# Editing a minibinder against a DksA/TraR zinc finger protein

How does a small helical protein hold on to a surface where oily side chains sit among charges and amides? It has to cover the former without stranding the latter away from water. Our target, a zinc finger DksA/TraR C4-type domain-containing protein from Catellatospora, poses this problem to an 89-residue minibinder.

Target: MNAEGETMTPETDAVDLTDLGRMLRQRHDDTAEQLRGLREQTGSVLAGESGSGDAADVGTLAVESSEQAALAAALAEQLARLRAAVARLDAGTFGVCERCGKQVPPVRLQVMPWVTHCVPCQSAAEKRR

Starting binder: QSILILIEALRKSVDGAGDEKDILKLYKKAQKMLNKFEKEEDAAAAAAGAGAERARRRRRIKKILFQLLIDGILEEAFKKVEEEEKKKQ

Predicted starting complex, target first:
Amino acid sequence: MNAEGETMTPETDAVDLTDLGRMLRQRHDDTAEQLRGLREQTGSVLAGESGSGDAADVGTLAVESSEQAALAAALAEQLARLRAAVARLDAGTFGVCERCGKQVPPVRLQVMPWVTHCVPCQSAAEKRR
Amino acid sequence: QSILILIEALRKSVDGAGDEKDILKLYKKAQKMLNKFEKEEDAAAAAAGAGAERARRRRRIKKILFQLLIDGILEEAFKKVEEEEKKKQ
Repeated sequence: MNAEGETMTPETDAVDLTDLGRMLRQRHDDTAEQLRGLREQTGSVLAGESGSGDAADVGTLAVESSEQAALAAALAEQLARLRAAVARLDAGTFGVCERCGKQVPPVRLQVMPWVTHCVPCQSAAEKRR
Repeated sequence: QSILILIEALRKSVDGAGDEKDILKLYKKAQKMLNKFEKEEDAAAAAAGAGAERARRRRRIKKILFQLLIDGILEEAFKKVEEEEKKKQ
């Protein structure tokens, strides 16, 4: 039983690669929209849309703008990773380990779609480093 | 707030997770929490009326921050799985 009432399918917790690809594209689009909205918000503040405030308000807006810039940088980095994963999806290599050719576990791909190696190959590569 | 308490509980649950299925369950729970947070903030913004722009700014920032926190916690959990596999090799 789940808190929201209903699942999408009667199947187990397994998720196939078609569903993962759809989820990846949605996550990419959502992240891009978040970044776009954050940049638009920051640009509006810097352009002076709220420019009738007193000195204390101006100082608060400046601090908020710096924090929003840091969040935008973090989102942009995340978006770049998602874009690379979408490129692999379009190329037909999404979910395939680049070293051994085995399928990356679907549960890992759902959370971190930018991974390019299965767990053993990833661990082996990090051991050599 | 209640989402901060749930994020702290997520962090503690990650310490006890033994496999990637456990991590996926935590990810799904975290996404449901974020969806509920978004709905609550939308309702609060509608009720606020006159402060809508500042409320929208705060809502956008909180949502982004919580998503980045959730992503980071879960990536760290998967790194622990990789490190355990490294010991076997």

All structures and binding effects here come from computation, not experiment. Each mutant is built on the best design so far and compared with it, and its edits carry forward only where stated.

## K79I, E82D, K87A

Q: Would these edits strengthen the binder's grip?

A: Yes, predicted binding strengthens. Binder E82 paired with target R108 but sat near the like-charged E126. The shorter D82 rests on target V119 instead, which I79 also grazes, while position 87 stays out of contact. Reduced repulsion may help, though no edit is tested alone. All three carry forward.

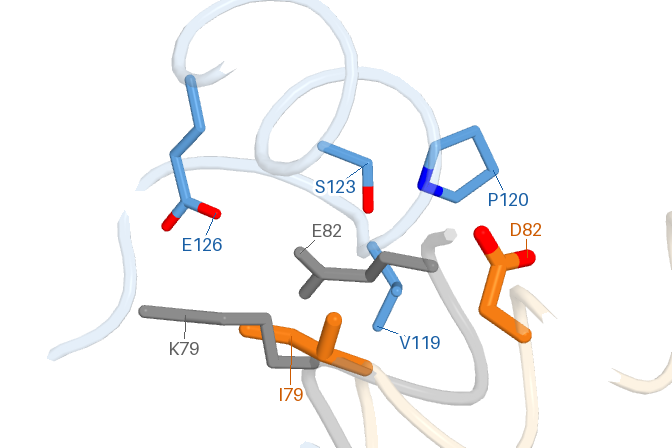
E82D and K79I near target V119 and E126, with the old binder laid onto the new pose (old side chains gray, new orange, target blue). Dashes in these pictures mark polar contacts in a single prediction; the text counts only contacts that most of the models share.

## K21R, R60Y, L68K, I79V

Q: What does this mutant do to affinity?

A: It sharply lowers predicted affinity. Binder R21 gains a salt bridge to target D13, but Y60 loses the hydrogen bond to target Q41. Binder K68 also brings a charge against the target's nonpolar L71 and A74, plausibly at a cost.

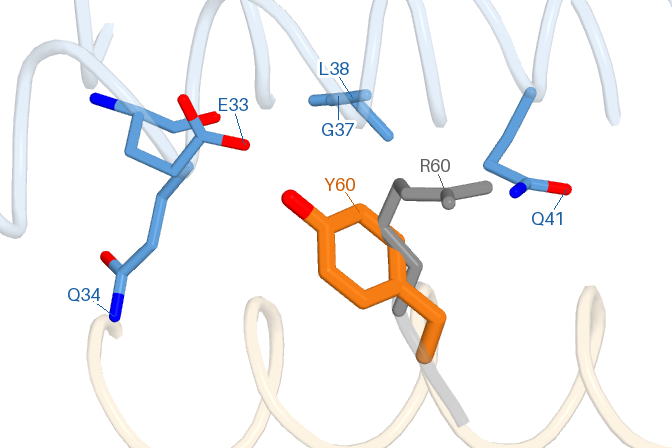
R60Y near target G37 and Q41, with the old binder laid onto the new pose.

## E20S, K28R, I61A, F78L

Q: Should we expect binding to stay intact or change?

A: Expect a change for the worse. Binder L78 no longer reaches target V107 and V119, and A61 lets go of target Q68. The lost packing seems to outweigh R28's new hydrogen bond to target Q110.

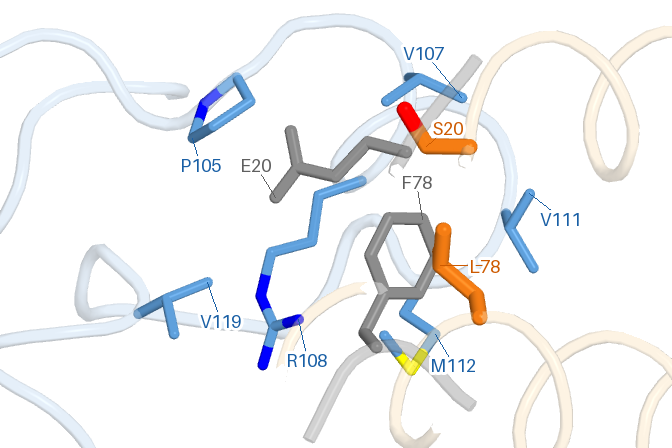
F78L and E20S near target V107, V111 and V119.

## L6N, Y27S, R60L, L69K

Q: Would this set tighten the grip?

A: No, predicted binding stays roughly where it was. Binder S27 and L60 give up hydrogen bonds to target R27 and Q41 but still touch target V111 and G37, suggesting those bonds are dispensable. The other edits lie outside the interface.

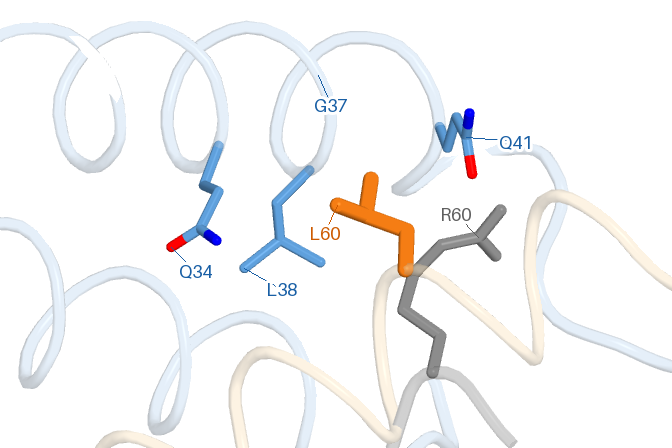
R60L near target Q34, G37 and Q41.

## Y27S, R54Y, E75Y

Q: What happens to affinity here?

A: Computed affinity falls steeply, although binder Y54 gains contacts with target L61 and E64, and Y75 still touches target M112. Y27S was tolerated in the previous mutant, so suspicion falls on the new tyrosines, but the contacts don't explain the drop.

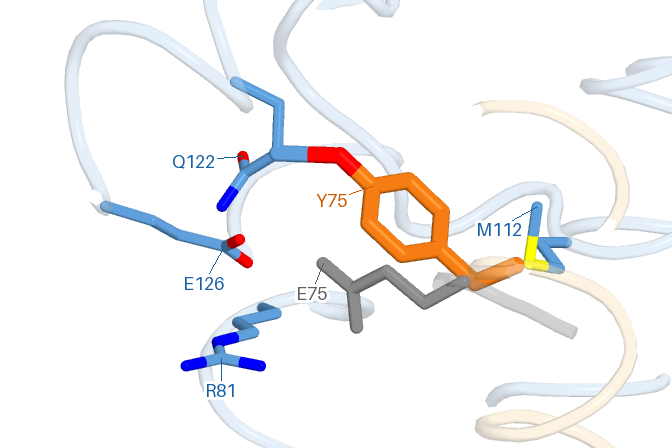
E75Y near target R81 and M112.

## I61T, L74P, E75D, D82F

Q: Do these edits leave binding intact or change it?

A: They make predicted binding much worse. Binder P74 loses leucine's contact with target V111, and proline, lacking a backbone NH, probably disturbs the binder's third helix. New polar links from T61 and D75 to target Q41 and R108 don't rescue it.

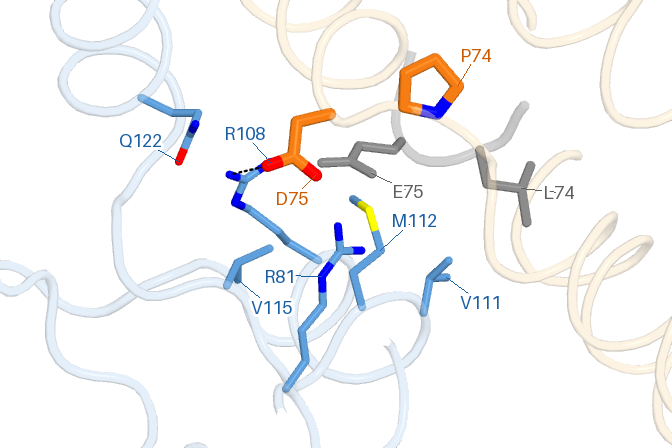
E75D and L74P near target R108, V111 and M112.

## I61M, L74K, E83L

Q: Would this mutant hold on more firmly?

A: No, the modelled grip is far weaker. Binder M61 touches more of the target, but the pose shifts and binder L24 leaves target V107 and Q110. Placing charged K74 against the target's oily V111 may be the trouble.

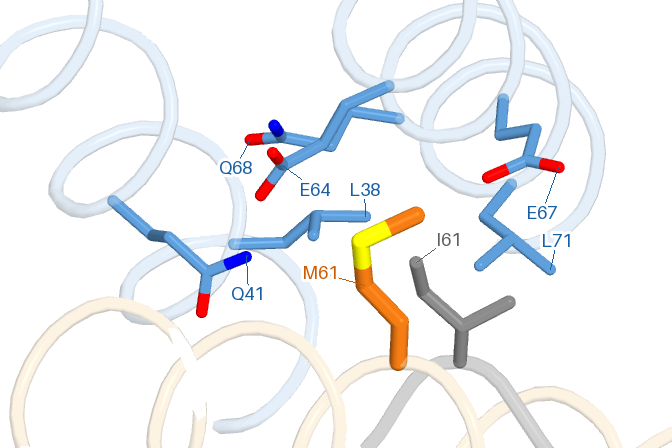
I61M near target E67, Q68 and L71.

## R57K, I64Y, E75Q, F78V

Q: How does affinity respond?

A: Predicted affinity plunges, and the binder cannot be placed reliably, so its new contacts are unknown. Binder I64 had nestled against target L38, L71 and L75, and F78 against target V111 and M112. Resizing both could spoil the fit at both patches.

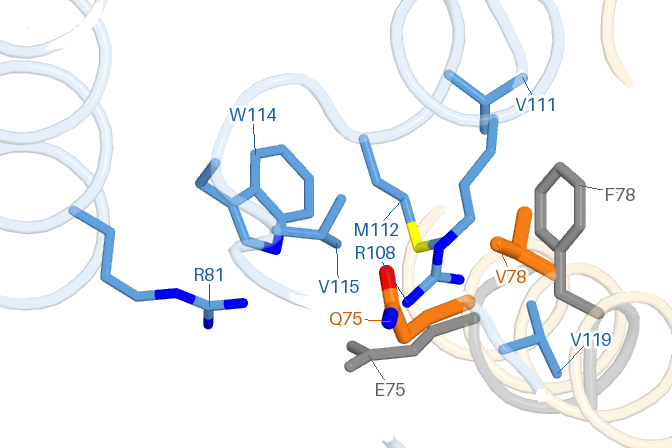
F78V and E75Q near target V111 and M112, with the mutant laid onto the earlier pose.

## R60K, I64V, D82N

Q: Should binding hold steady or shift?

A: It is predicted to shift for the worse. Binder V64, one carbon smaller, loses target L38, and K60 drops the hydrogen bond to target Q41. Either could matter, while N82 stays on target V119.

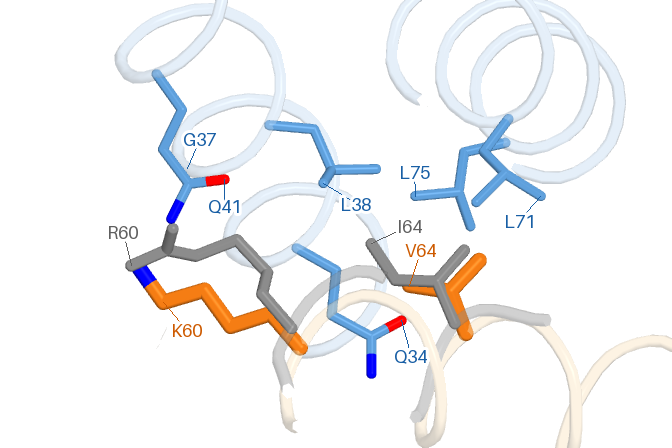
I64V and R60K near target L38, Q41 and L71.

## Y27Q, R60Y, F78M, D82W

Q: Would these edits improve the hold?

A: No, the predicted hold weakens. The new aromatics add contacts, but binder M78 keeps only V111 and M112 of phenylalanine's target partners. The pose also shifts, and binder L74 loses target V111.

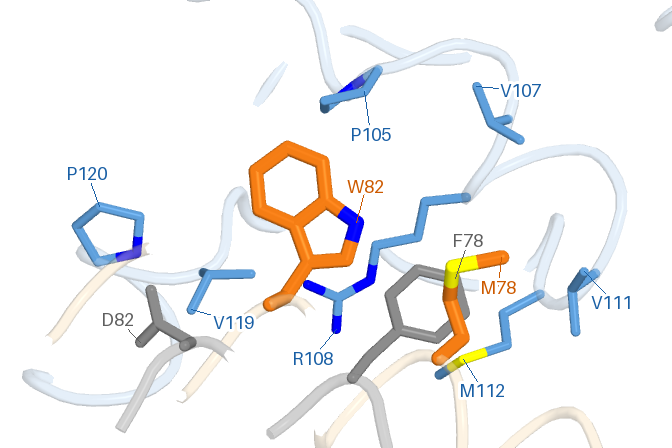
F78M and D82W near target R108, V111 and V119.

## K28L, Q67E, F78I, D82Y

Q: What does this combination do to affinity?

A: It greatly lowers computed affinity. Binder I78 loses target V107 and V119, again suggesting that the ring's reach matters. Binder E67's hydrogen bond to target Q34 and Y82's contact with target P120 fail to compensate.

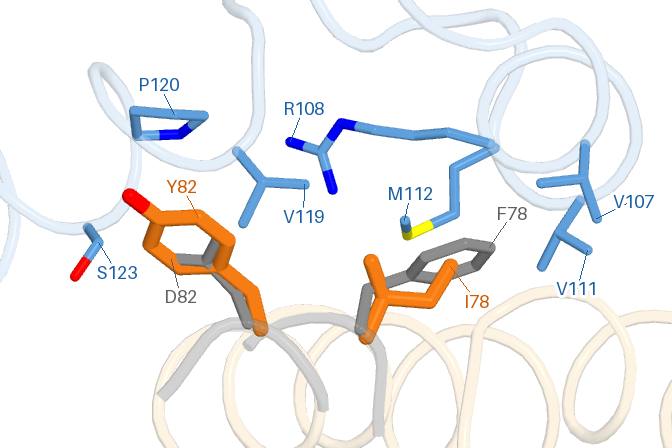
F78I and D82Y near target V107, V119 and P120.

## Y27F, E75D, I79L

Q: Should we expect the same binding or a change?

A: Expect a large change for the worse. Binder F27 loses the hydrogen bond to target R27, but an earlier mutant tolerated that loss. D75 still touches target M112, and L79 remains peripheral, so the contacts offer no clear explanation.

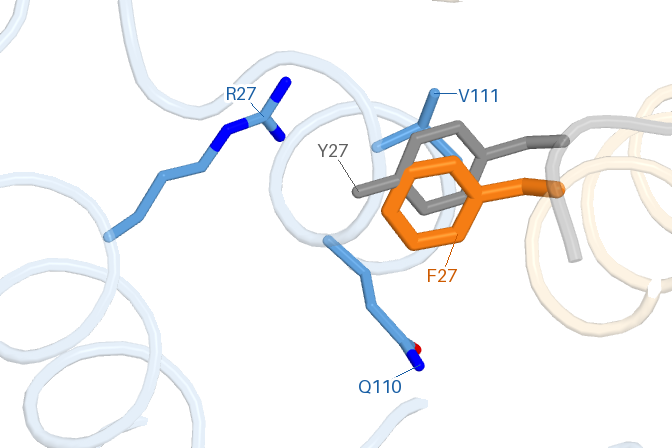
Y27F near target R27, Q110 and V111.

## Y27S, I61Q, D71N, G72E

Q: Would this set strengthen binding?

A: Yes, modelled binding improves. Binder Q61 adds target L38 and L71 to its contact with Q68. Binder N71 gives up polar links to target R27 and Q78 but keeps W114, while the binder's E75 gains a salt bridge to target R108. The credit can't be divided, and all four edits carry forward.

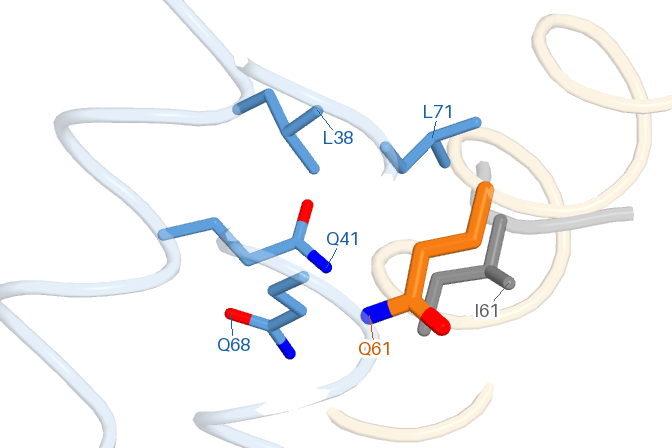
I61Q near target L38, Q68 and L71.

## L4A, I5D, G16P, R60L

Q: Where does affinity go with these edits?

A: Predicted affinity rises. Binder R60 only brushed target Q41, whereas L60 lies against target G37, where the absent side chain plausibly leaves room. The other edits make no steady contact but may act through the fold, especially as R60L earlier appeared in a neutral mutant. All four carry forward.

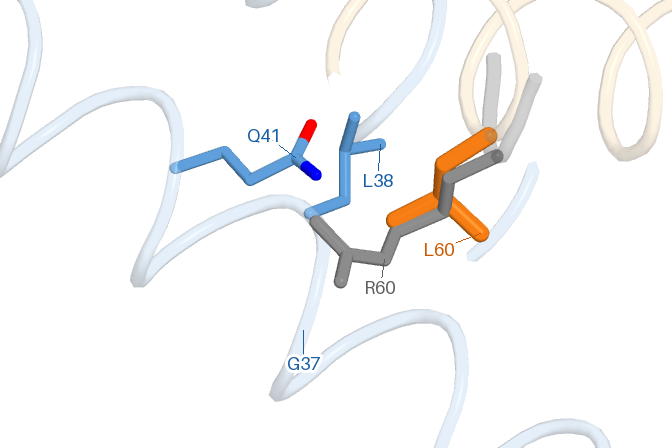
R60L near target G37, L38 and Q41.

## L60V, K63Y, N71Y, D82N

Q: Does this mutant preserve binding or alter it?

A: It leaves predicted binding about intact. Binder Y71 adds contact with target Q78, and N82 with target P120, while V60 loses target G37 and I64 loses target L38. Gains and losses may cancel.

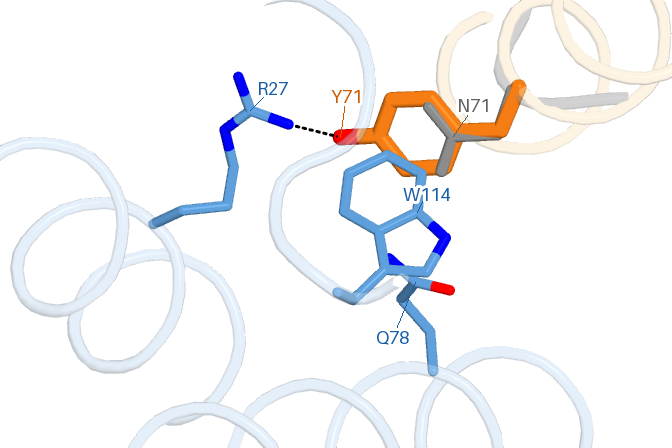
N71Y near target Q78 and W114.

## L24F, S27P, L68H, E83D

Q: Would these edits firm up the grip?

A: No, the predicted grip is much weaker, with no trustworthy pose to inspect. Proline may disrupt the binder's second helix, and the new rings may fit poorly where leucines met target Q110, A74 and Q78.

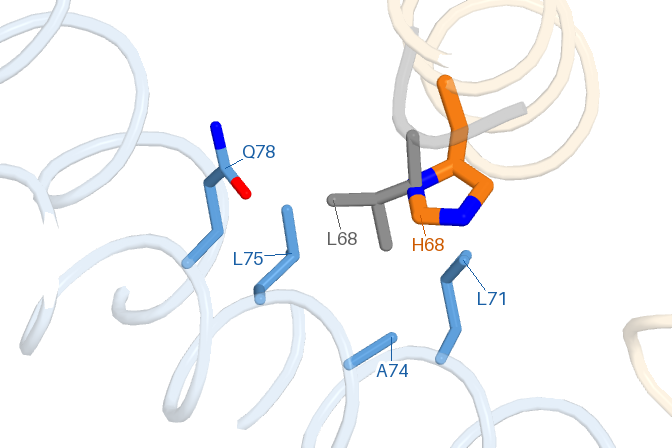
L68H near target A74 and Q78, with the mutant laid onto the earlier pose.

## What this target wants

The best design overall combines L4A, I5D, G16P, Y27S, R60L, I61Q, D71N, G72E, K79I, E82D and K87A. It is predicted to bind far better than the start, with a confidently modelled interface.

Final binder: QSIADLIEALRKSVDPAGDEKDILKLSKKAQKMLNKFEKEEDAAAAAAGAGAERARRRRLQKKILFQLLINEILEEAFIKVDEEEKAKQ

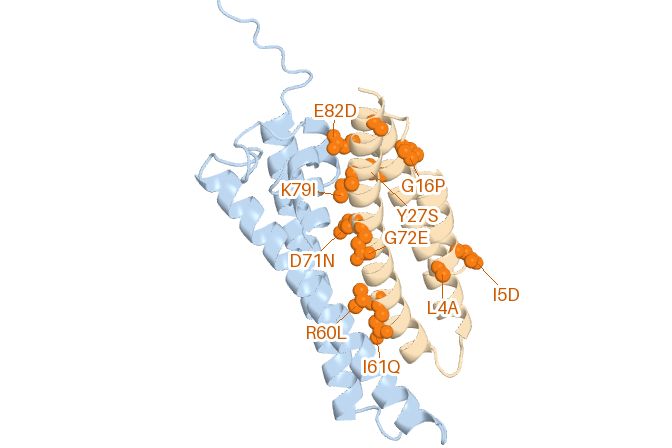
The final complex, with the target pale blue, the binder pale orange and side chains that differ from the start as orange spheres.

The predictions favor nonpolar packing on two patches, mostly from the binder's third helix. On one, binder I64 meets target L38, L71 and L75, flanked by leucines at 60, 65 and 68 and glutamine at 61. On the other, binder L74 and F78 cover target V111, with the ring extending to M112 and V119. Around these, binder R54 and R57 pair with target E64, and binder E75 with target R108. Serine suffices at binder position 27, and position 71 needs no charge.

The predictions disfavor replacing binder I64, L74, E75 or F78, since every mutant that did so fared worse, even with similar side chains. They also argue against proline in the contacting helices and lysine against the oily patches. Because edits always came in groups, these preferences remain inferences.